# Fitting an antibody to a mixed polar and hydrophobic surface

A site that mixes hydrophobic and polar side chains poses a chemical problem. A binder gains by covering leucine, isoleucine and phenylalanine, but it must also compensate the neighboring amides and carboxylates for any water it displaces. Our target, an ABM domain-containing protein from Pseudomonadota, presents such a surface across its helices and strands. The binder is an antibody Fv. All structures here are modeled, so every effect on binding is a prediction, not a measurement.

Target sequence: MLLLLAQLQAKTAARGEVKTILERLVASTQDEAGNIFYAVHQQQDQPDNFMVYELYRDQAACDVHLQSEPVTAALQGMEALLENPPVITFCDTLAHTSMKA

Starting design: VH: EVQLVQSGAEVKKPGESLKISCKGSGYGFLLAAMGWVRQMPGKGLEWMGLIFQLNNNKEYSPSFQGQVTISADKSITTAYLQWSSLKASDTAMYYCARGLTIRNLSLESWGQGTLVTVSS VL: DIVMTQTPLSSPVTLGQPASISCRSSQSLVDNNGNTYLSWLQQRPGQPPRLLIYEASTRASGVPDRFSGSGAGTDFTLKISRVEAEDVGVYYCMQTLTPPITFGGGTKVEIK

Structure prediction before any mutation:
Amino acid sequence: MLLLLAQLQAKTAARGEVKTILERLVASTQDEAGNIFYAVHQQQDQPDNFMVYELYRDQAACDVHLQSEPVTAALQGMEALLENPPVITFCDTLAHTSMKA
Amino acid sequence: EVQLVQSGAEVKKPGESLKISCKGSGYGFLLAAMGWVRQMPGKGLEWMGLIFQLNNNKEYSPSFQGQVTISADKSITTAYLQWSSLKASDTAMYYCARGLTIRNLSLESWGQGTLVTVSS
Amino acid sequence: DIVMTQTPLSSPVTLGQPASISCRSSQSLVDNNGNTYLSWLQQRPGQPPRLLIYEASTRASGVPDRFSGSGAGTDFTLKISRVEAEDVGVYYCMQTLTPPITFGGGTKVEIK
């Protein structure tokens, strides 16, 4: 399994719009067979900061997501809304619990 | 459809500057990488370097570090390869080639090539 | 730098017969997740390179199934089960595990 961790810093005036765009990405990602889990987080003490936790079966599944139209459109739409380009980190998953709701 | 369209052939003299371009379309430009590959006449392929368009990070082959500049303009989805002072030994075909994503640098798509001829 | 050594330099082949191209890397091309970063490119005369195989054995879109890749670690093979006239060209192996991206020296496939 492959983790993609994305960190986004919204401009304060655009925080609500960035949140909305990221929430739409959750919805579009729901139908991706290779995505295991996708969650958008807002930092409690720094609410302009968002973190996206993305878990994929393998590199190919992650590549499909990164080149999908919803993602490419969202990044284009957020370019002027962010303080800096997103910071993206890839991690190998070493262990996890069972996925229960 | 993914397309990489390069600028046209160039005939230059030693010491002149040059900037060639590669316009990408049909894919997510920001989350891909763009590489440059040299092929000298009758020779194999040489990777020159690449740019990660999201954050403007660049990696150069040691053989080309300081010899060329790689850049991109996100607003027109175009990557560039630039020389400040051409040498006759720079005569070659230059290809742009797209890494599939910032994670996967397999050169999946290739431009048609730009022939650069440097002669007195 | 990862050195890629490719053999043979030239592979003349009778039409309809198989061809086999070997590639060795100076170090393992496997990452921490077990993914293998070995690709094969085809360059037909007068054309840009074209991706044939990635991850050692996965055919790129539109590549005929007569092309197959195999191998692991440091030793890799591209096979063409039945060479056709359109398969004439130069074939390169390529590693994309770590920059600098490096290529094999090329193998010219030609009809004899």
């Amino acid at each position: 399994m492959l983790l993609l961790l994305a960190q986004l810093q919204a401009k304060t005036a655009a925080r609500g719009e960035v949140k909305t765009i990221l929430e739409r990405l959750v919805a579009s990602t729901q139908d991706e067979a290779g995505n295991i889990f996708y969650a958008v987080h807002q930092q409690q003490d720094q609410p302009d900061n968002f973190m996206v936790y993305e878990l994929y079966r393998d590199q190919a599944a992650c590549d499909v997501h990164l080149q999908s139209e919803p993602v490419t459109a969202a990044l284009q739409g957020m370019e002027a809304l962010l303080e800096n380009p997103p910071v993206i980190t890839f991690c190998d998953t070493l262990a996890h619990t069972s996925m229960k709701a | 459809e993914v397309q990489l369209v390069q600028s046209g052939a160039e005939v230059k003299k030693p010491g002149e500057s040059l900037k060639i371009s590669c316009k990408g379309s049909g894919y997510g430009f920001l989350l891909a990488a763009m590489g440059w590959v040299r092929q000298m006449p009758g020779k194999g392929l040489e990777w020159m370097g690449l740019i990660f368009q999201l954050n403007n990070n660049k990696e150069y082959s040691p053989s080309f570090q300081g010899q060329v500049t790689i850049s991109a303009d996100k607003s027109i989805t175009t990557a560039y390869l630039q020389w400040s002072s051409l040498k006759a030994s720079d005569t070659a075909m230059y290809y742009c080639a797209r890494g599939l994503t910032i994670r996967n640098l397999s050169l999946e798509s290739w431009g048609q090539g730009t022939l650069v001829t440097v002669s007195s | 730098d990862i050195v890629m050594t490719q053999t043979p330099l030239s592979s003349p082949v009778t039409l309809g017969q198989p061809a086999s191209i070997s590639c060795r890397s100076s170090q393992s091309l496997v990452d921490n997740n077990g993914n293998t970063y070995l690709s094969w490119l085809q360059q037909r005369p007068g054309q840009p390179p074209r991706l044939l195989i990635y991850e050692a054995s996965t055919r790129a879109s539109g590549v005929p199934d007569r092309f197959s890749g195999s191998g692991a670690g440091t030793d890799f093979t591209l096979k063409i089960s039945r060479v056709e006239a359109e398969d004439v060209g130069v074939y390169y192996c390529m590693q994309t595990l770590t920059p600098p991206i490096t290529f094999g020296g090329g193998t010219k496939v030609e009809i004899k």

Residues are numbered sequentially along each chain, and antibody residues are labeled heavy or light.

At the start, heavy L31 in CDR-H1 rests against the target's helical L66 and L75. On the strands, heavy L54 meets target I88, and heavy I102 covers target I88 and F90. Heavy T101 and N104 in CDR-H3 hydrogen-bond to target D63, light Y37 to target Q59, and light N33 to target D92. Each step mutates the baseline, meaning the best design so far.

## Step 1: heavy A32L

With heavy A32L, computed binding goes down sharply. The original alanine in CDR-H1 only grazes target Q67, and the leucine variant has no reliable placement on the target. The added bulk may be hard to accommodate in this particular interface, although no contacts confirm that. The starting design remains the baseline.

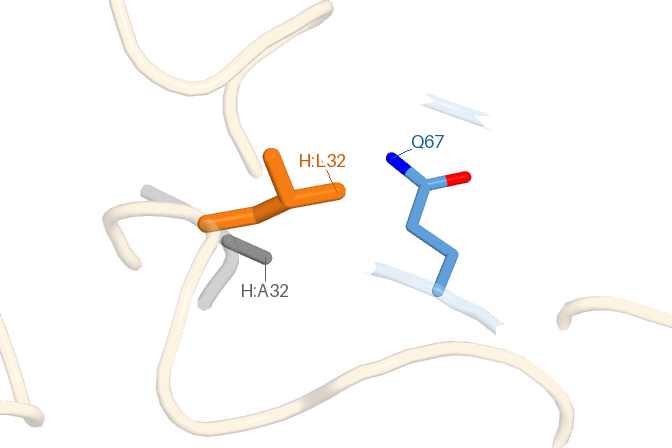
Heavy A32L beside target Q67, with the old side chain in gray, the new one in orange and the target in blue. Throughout, dashed lines are the polar contacts of just the one model drawn; a bond that most other predictions lack is treated as absent in the text.

## Step 2: heavy G28N + A32L + I102F

Heavy G28N + A32L + I102F is predicted to bind more tightly and becomes the baseline. Where glycine offered no side chain, heavy N28 hydrogen-bonds to target T72 and the backbone of target L66. Heavy L32 lies against target Q67. Heavy F102 keeps the contacts with target I88 and F90 and also reaches L66, plausibly because its larger ring can span strand and helix.

Elsewhere, heavy K74 in the framework meets target E79. Heavy L100 loses its packing with target D63, and heavy T101 loses its hydrogen bond to that aspartate and its contact with target L66. No single mutation can take the credit, but the leucine that was unfavorable alone is evidently acceptable in this company.

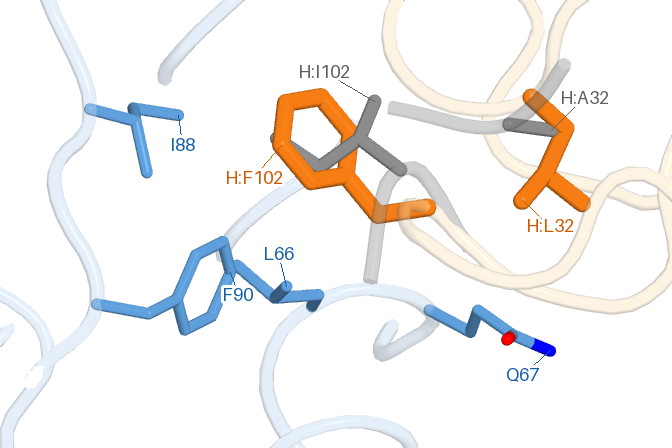
Heavy I102F and A32L with target L66, Q67, I88 and F90.

## Step 3: heavy N28G + heavy L54F + light Y37R

Heavy N28G + heavy L54F + light Y37R gives a large predicted loss and is set aside. No dependable bound arrangement emerges. Glycine removes the amide that sits by target L66 and T72, a likely cost. However, heavy L54 also touches target P86 and I88, and light Y37, now without a steady contact, is exchanged for a charged residue, so the causes cannot be separated.

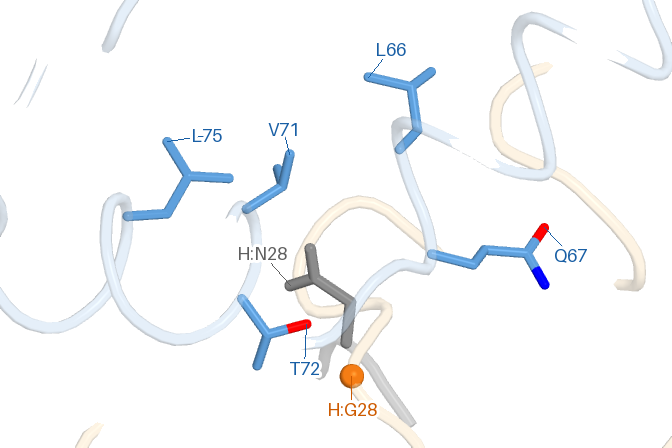
Heavy N28G, overlaid on the baseline pose, with target L66, Q67, V71, T72 and L75.

## Step 4: heavy L32V + heavy R103K + light N33L

The predicted effect of heavy L32V + heavy R103K + light N33L is strongly negative. In the baseline, which stays, heavy L32 contacts target Q67, heavy R103 hydrogen-bonds to target Q59 while lying against F90, and light N33 brushes target D92. The variant cannot be placed with confidence. Valine and lysine both shorten the reach, and leucine offers a carboxylate no hydrogen bond; any of these could contribute.

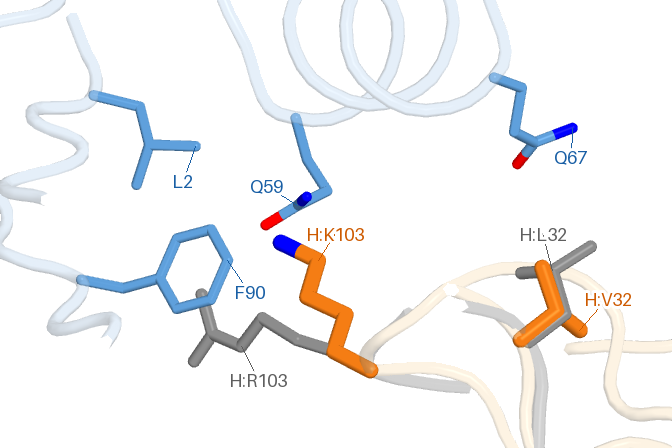
Heavy R103K and L32V, overlaid on the baseline pose, with target L2, Q59, Q67 and F90.

## Step 5: heavy L30I + L32H + R103K

Heavy L30I + L32H + R103K is expected to hurt badly and is not kept. The mutations alter the residues facing target L75, Q67 and the Q59/F90 pair, respectively, and the binding geometry becomes uncertain. Lysine preserves arginine's charge but lacks its flat guanidinium group. That difference may matter, though the accompanying mutations again prevent a clean test.

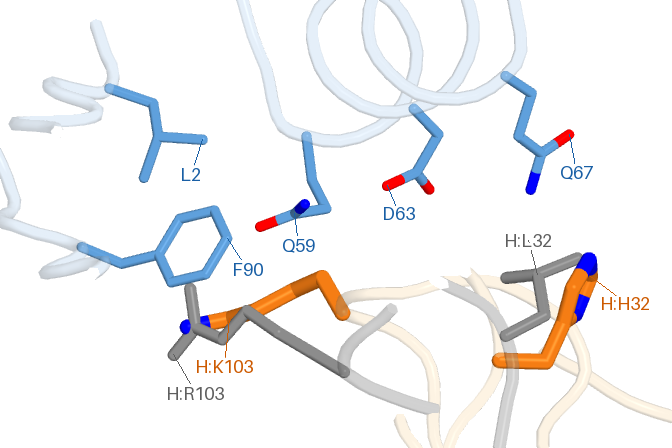
Heavy R103K and L32H with target L2, Q59, D63, Q67 and F90.

## Step 6: light N33H

With light N33H, computed binding goes up. The asparagine in CDR-L1 makes only marginal contact with target D92 in the baseline, whereas histidine both hydrogen-bonds to this strand residue and packs against it. The imidazole ring probably supplies a better-placed donor and more contact surface. Because it is the only mutation, the improvement can be assigned to it, and it joins the baseline.

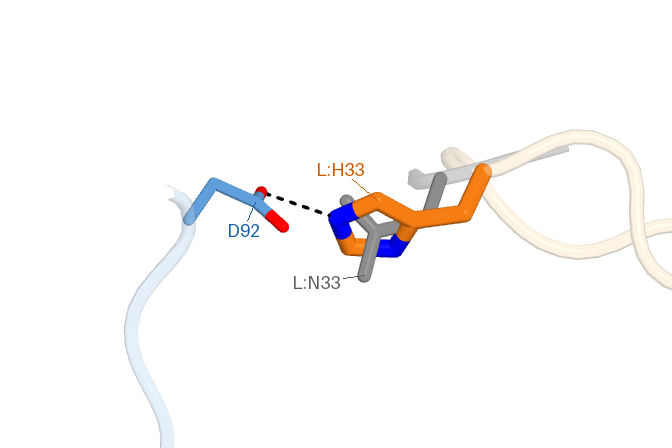
Light N33H beside target D92.

## Step 7: heavy L31Y + N55D

Heavy L31Y + N55D is predicted to bind far more weakly, leaving the baseline unchanged. Heavy L31 sits against target L66 and L75, and heavy N55 against the target's loop residue P85. The variant yields no trustworthy complex. Tyrosine may be too large for the leucine patch, or aspartate may be poorly compensated beside a nonpolar proline.

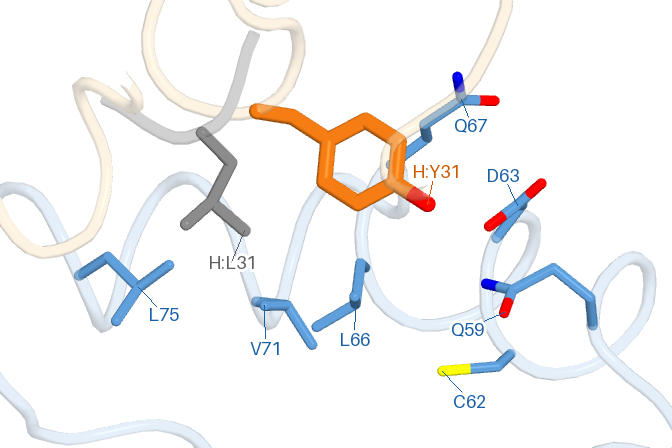
Heavy L31Y among target residues including D63, L66, V71 and L75.

## Step 8: heavy L32F

Heavy L32F brings a large predicted loss. Leucine fits against target Q67, but with phenylalanine the antibody finds no well-defined position. Both side chains are hydrophobic, which suggests that the size or rigid shape of the ring is the difficulty. The baseline keeps leucine.

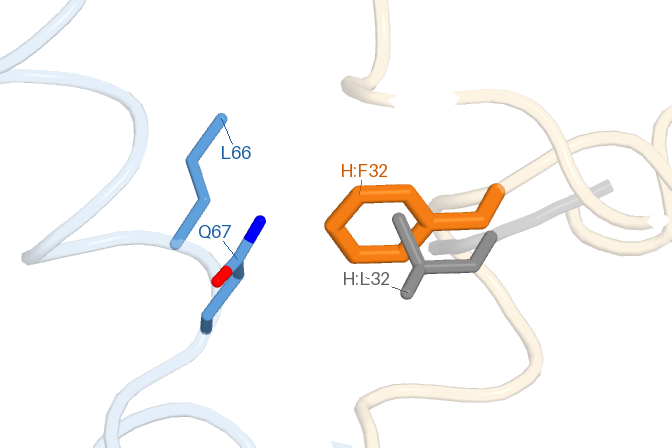
Heavy L32F with target L66 and Q67.

## Step 9: heavy L32H

Computed binding goes down steeply with heavy L32H. Histidine could in principle hydrogen-bond to target Q67, which leucine simply rests against, yet no credible bound model results. A polar neighbor does not necessarily call for a polar partner, and shape may count for more here. Leucine stays.

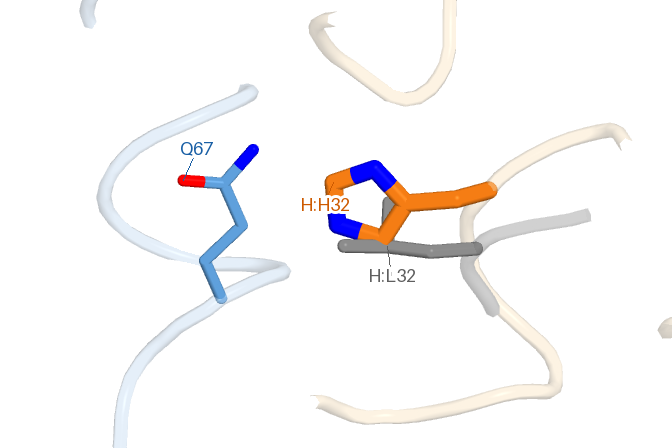
Heavy L32H beside target Q67.

## Step 10: heavy L30R + Q53P

Heavy L30R + Q53P produces a predicted gain, and both mutations enter the baseline. Heavy L30 touched only target L75. Arginine keeps that contact, extends along target Q76 and forms a salt bridge with target E79, while heavy N28 gains packing against target Q67.

Arginine seems suited to this helix because its hydrocarbon stem can cover nonpolar surface while its charged tip reaches the acid. Heavy position 53 has no steady target contact before or after, but proline could contribute by shaping CDR-H2.

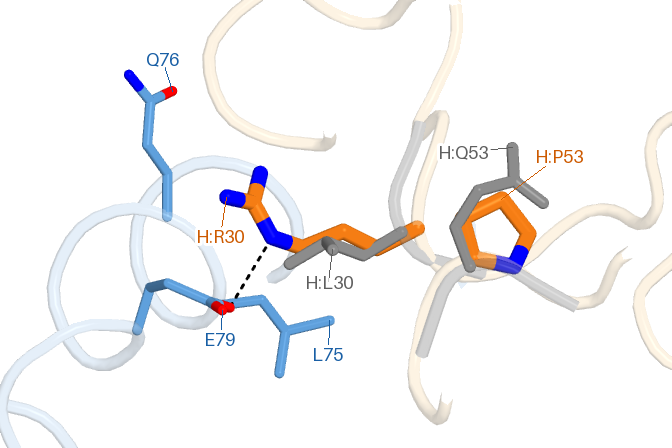
Heavy L30R and Q53P with target L75, Q76 and E79.

## Step 11: heavy T101Y

For heavy T101Y, the predicted effect is strongly negative. The compact threonine in CDR-H3 lies against target D63, and its replacement leaves the complex without a reliable geometry. A large aromatic side chain may not fit so close to the helix. The baseline retains threonine.

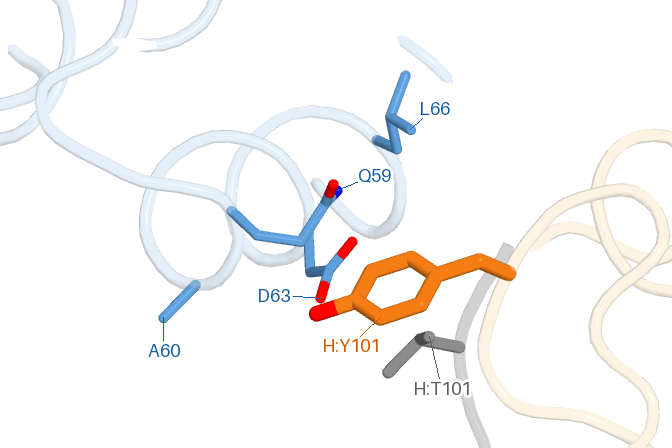
Heavy T101Y, overlaid on the baseline pose, with target Q59, A60, D63 and L66.

## Step 12: heavy N28Y + R103V

Heavy N28Y + R103V is predicted to bind much more weakly and is discarded. The antibody adopts a different pose: heavy Y28 meets target F90, while heavy V103 lies against target L75 and Q76. The original hydrogen bonds from these positions to target L66, Q67, T72 and Q59 are gone. Such directional bonds may help set the antibody's orientation, which would explain why new hydrophobic contacts do not make up for them.

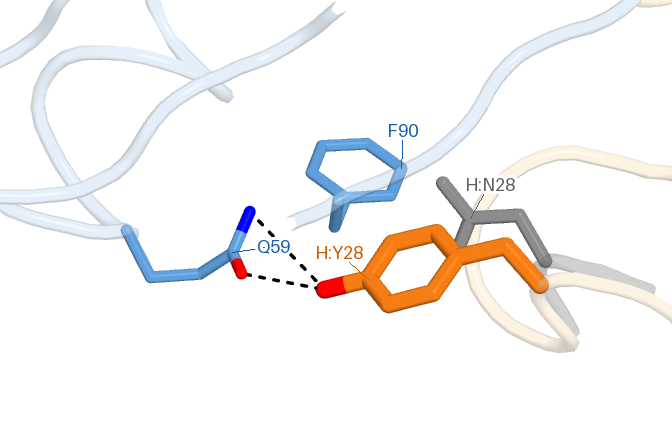
Heavy N28Y with target Q59 and F90, with the old binder overlaid on the new pose.

## Step 13: heavy F52L + E108A

Heavy F52L + E108A is expected to help, and the pair is carried into the baseline. Neither heavy position 52 in CDR-H2 nor heavy position 108 in CDR-H3 touches the target consistently, before or after, so contacts do not explain the result. Altered loop support or less negative charge facing an acidic site are possibilities only.

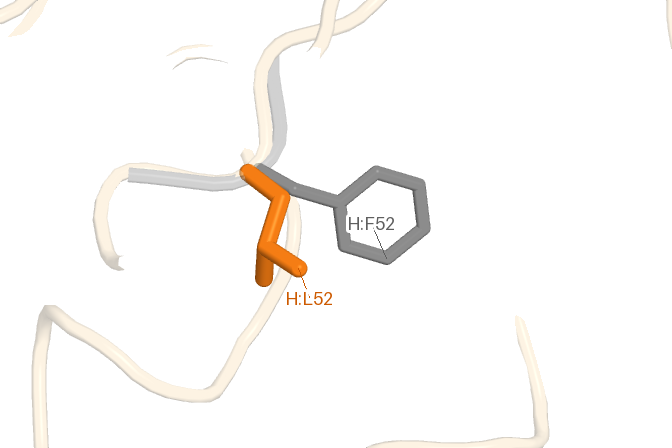
Heavy F52L, with no target residue near enough to be drawn.

## Step 14: heavy Y27E + T101K

A large predicted loss follows heavy Y27E + T101K, so the baseline stands. Heavy Y27 only skims target Q67, and heavy T101 contacts target D63. Lysine might seem a natural partner for that aspartate, but the variant has no convincing placement. Like tyrosine, it may be too long for the space, although the new glutamate could equally disturb CDR-H1.

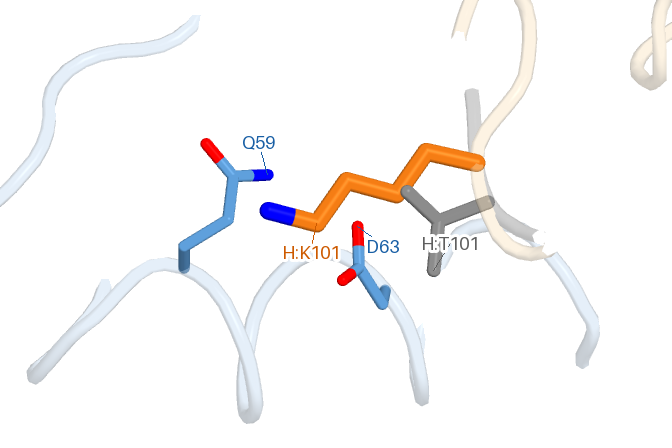
Heavy T101K, overlaid on the baseline pose, with target Q59 and D63.

## Step 15: heavy N28Q + L31Y

With heavy N28Q + L31Y, computed binding goes down markedly, and neither mutation is kept. The bound orientation is unresolved. Glutamine retains an amide, but its extra methylene could misalign the hydrogen bonds to target L66 and T72. Tyrosine again replaces the leucine facing target L66 and L75, as in step 7, and could account for the loss instead.

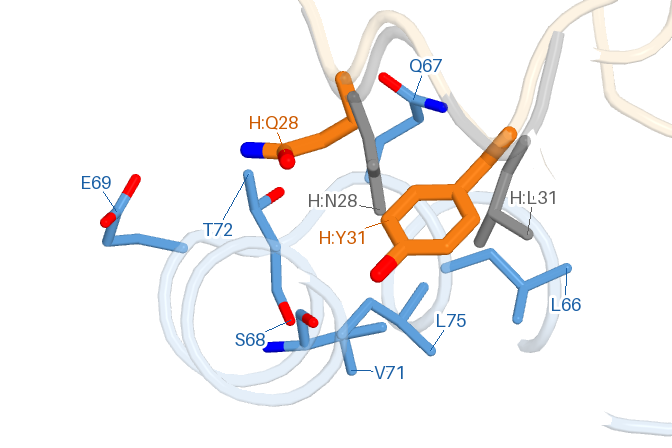
Heavy N28Q and L31Y, overlaid on the baseline pose, with target residues including L66, Q67, T72 and L75.

## Step 16: heavy N28L + R103L

Heavy N28L + R103L is expected to hurt severely, and the baseline holds. Leucine's side chain can reproduce neither the hydrogen bonding of heavy N28 around target T72 nor that of heavy R103 to target Q59. No reliable complex is found. As in step 12, polar chemistry appears important at one or both positions.

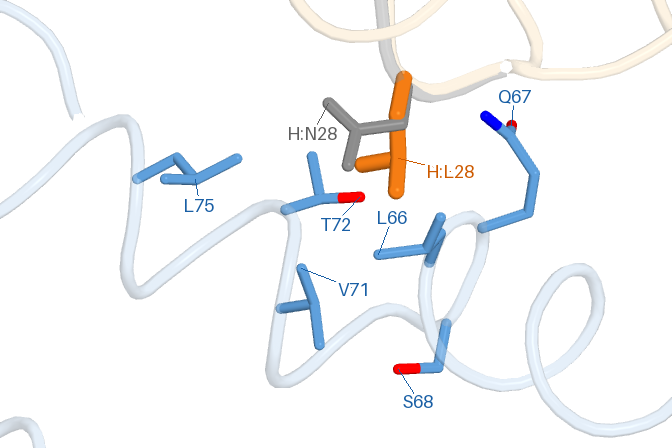
Heavy N28L, overlaid on the baseline pose, with target residues including L66, Q67 and T72.

## Step 17: heavy L32F

Heavy L32F, now made on the updated baseline, again has a strongly negative predicted effect and is not kept. This time a bound pose persists, with phenylalanine touching target Q67 as leucine did, but heavy N28 loses its packing against that glutamine. The ring may disturb the fit of neighboring residues, although this small contact change does not fully explain so large a loss.

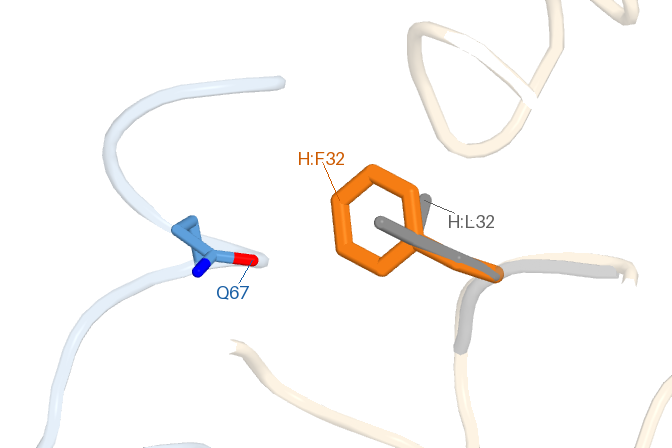
Heavy L32F beside target Q67.

## What this target wants from a binder

The best design is the baseline from step 13, which is predicted to bind far more tightly than the start and has a confidently modeled interface. It carries heavy G28N + L30R + A32L + F52L + Q53P + I102F + E108A and light N33H.

Final design: VH: EVQLVQSGAEVKKPGESLKISCKGSGYNFRLLAMGWVRQMPGKGLEWMGLILPLNNNKEYSPSFQGQVTISADKSITTAYLQWSSLKASDTAMYYCARGLTFRNLSLASWGQGTLVTVSS VL: DIVMTQTPLSSPVTLGQPASISCRSSQSLVDNHGNTYLSWLQQRPGQPPRLLIYEASTRASGVPDRFSGSGAGTDFTLKISRVEAEDVGVYYCMQTLTPPITFGGGTKVEIK

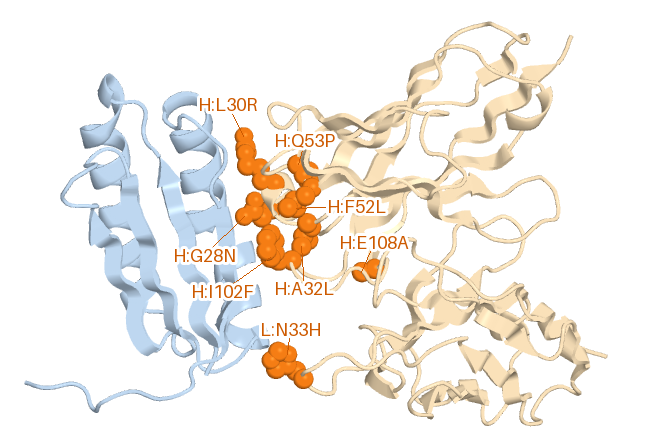
The final complex, with the target in pale blue, the binder in pale orange and side chains that differ from the start as orange spheres.

The predictions favor a hydrophobic center bordered by well-placed polar groups. At the center, heavy L31 covers target L66 and L75, and aromatic heavy F102 links target L66 to I88 and F90. Heavy L32 fits against target Q67, though it is accepted only after arriving with heavy N28 and F102. Heavy L54 and N55 cover target P86 and P85.

Around this center, the models favor a short amide at heavy 28 for target T72 and the nearby backbone, compact threonine at heavy 101 beside target D63, and arginine at heavy 103 for target Q59 and F90. Positive heavy R30 and K74 pair with target E79, and light H33 hydrogen-bonds to target D92. That histidine is the only retained mutation whose predicted benefit is isolated.

The clearest things to avoid are phenylalanine or histidine at heavy 32 and tyrosine at heavy 101, each a large predicted loss on its own. Replacing heavy N28 or R103, or introducing tyrosine at heavy 31 or lysine at heavy 101, is also disfavored, although that evidence comes only from combined mutations.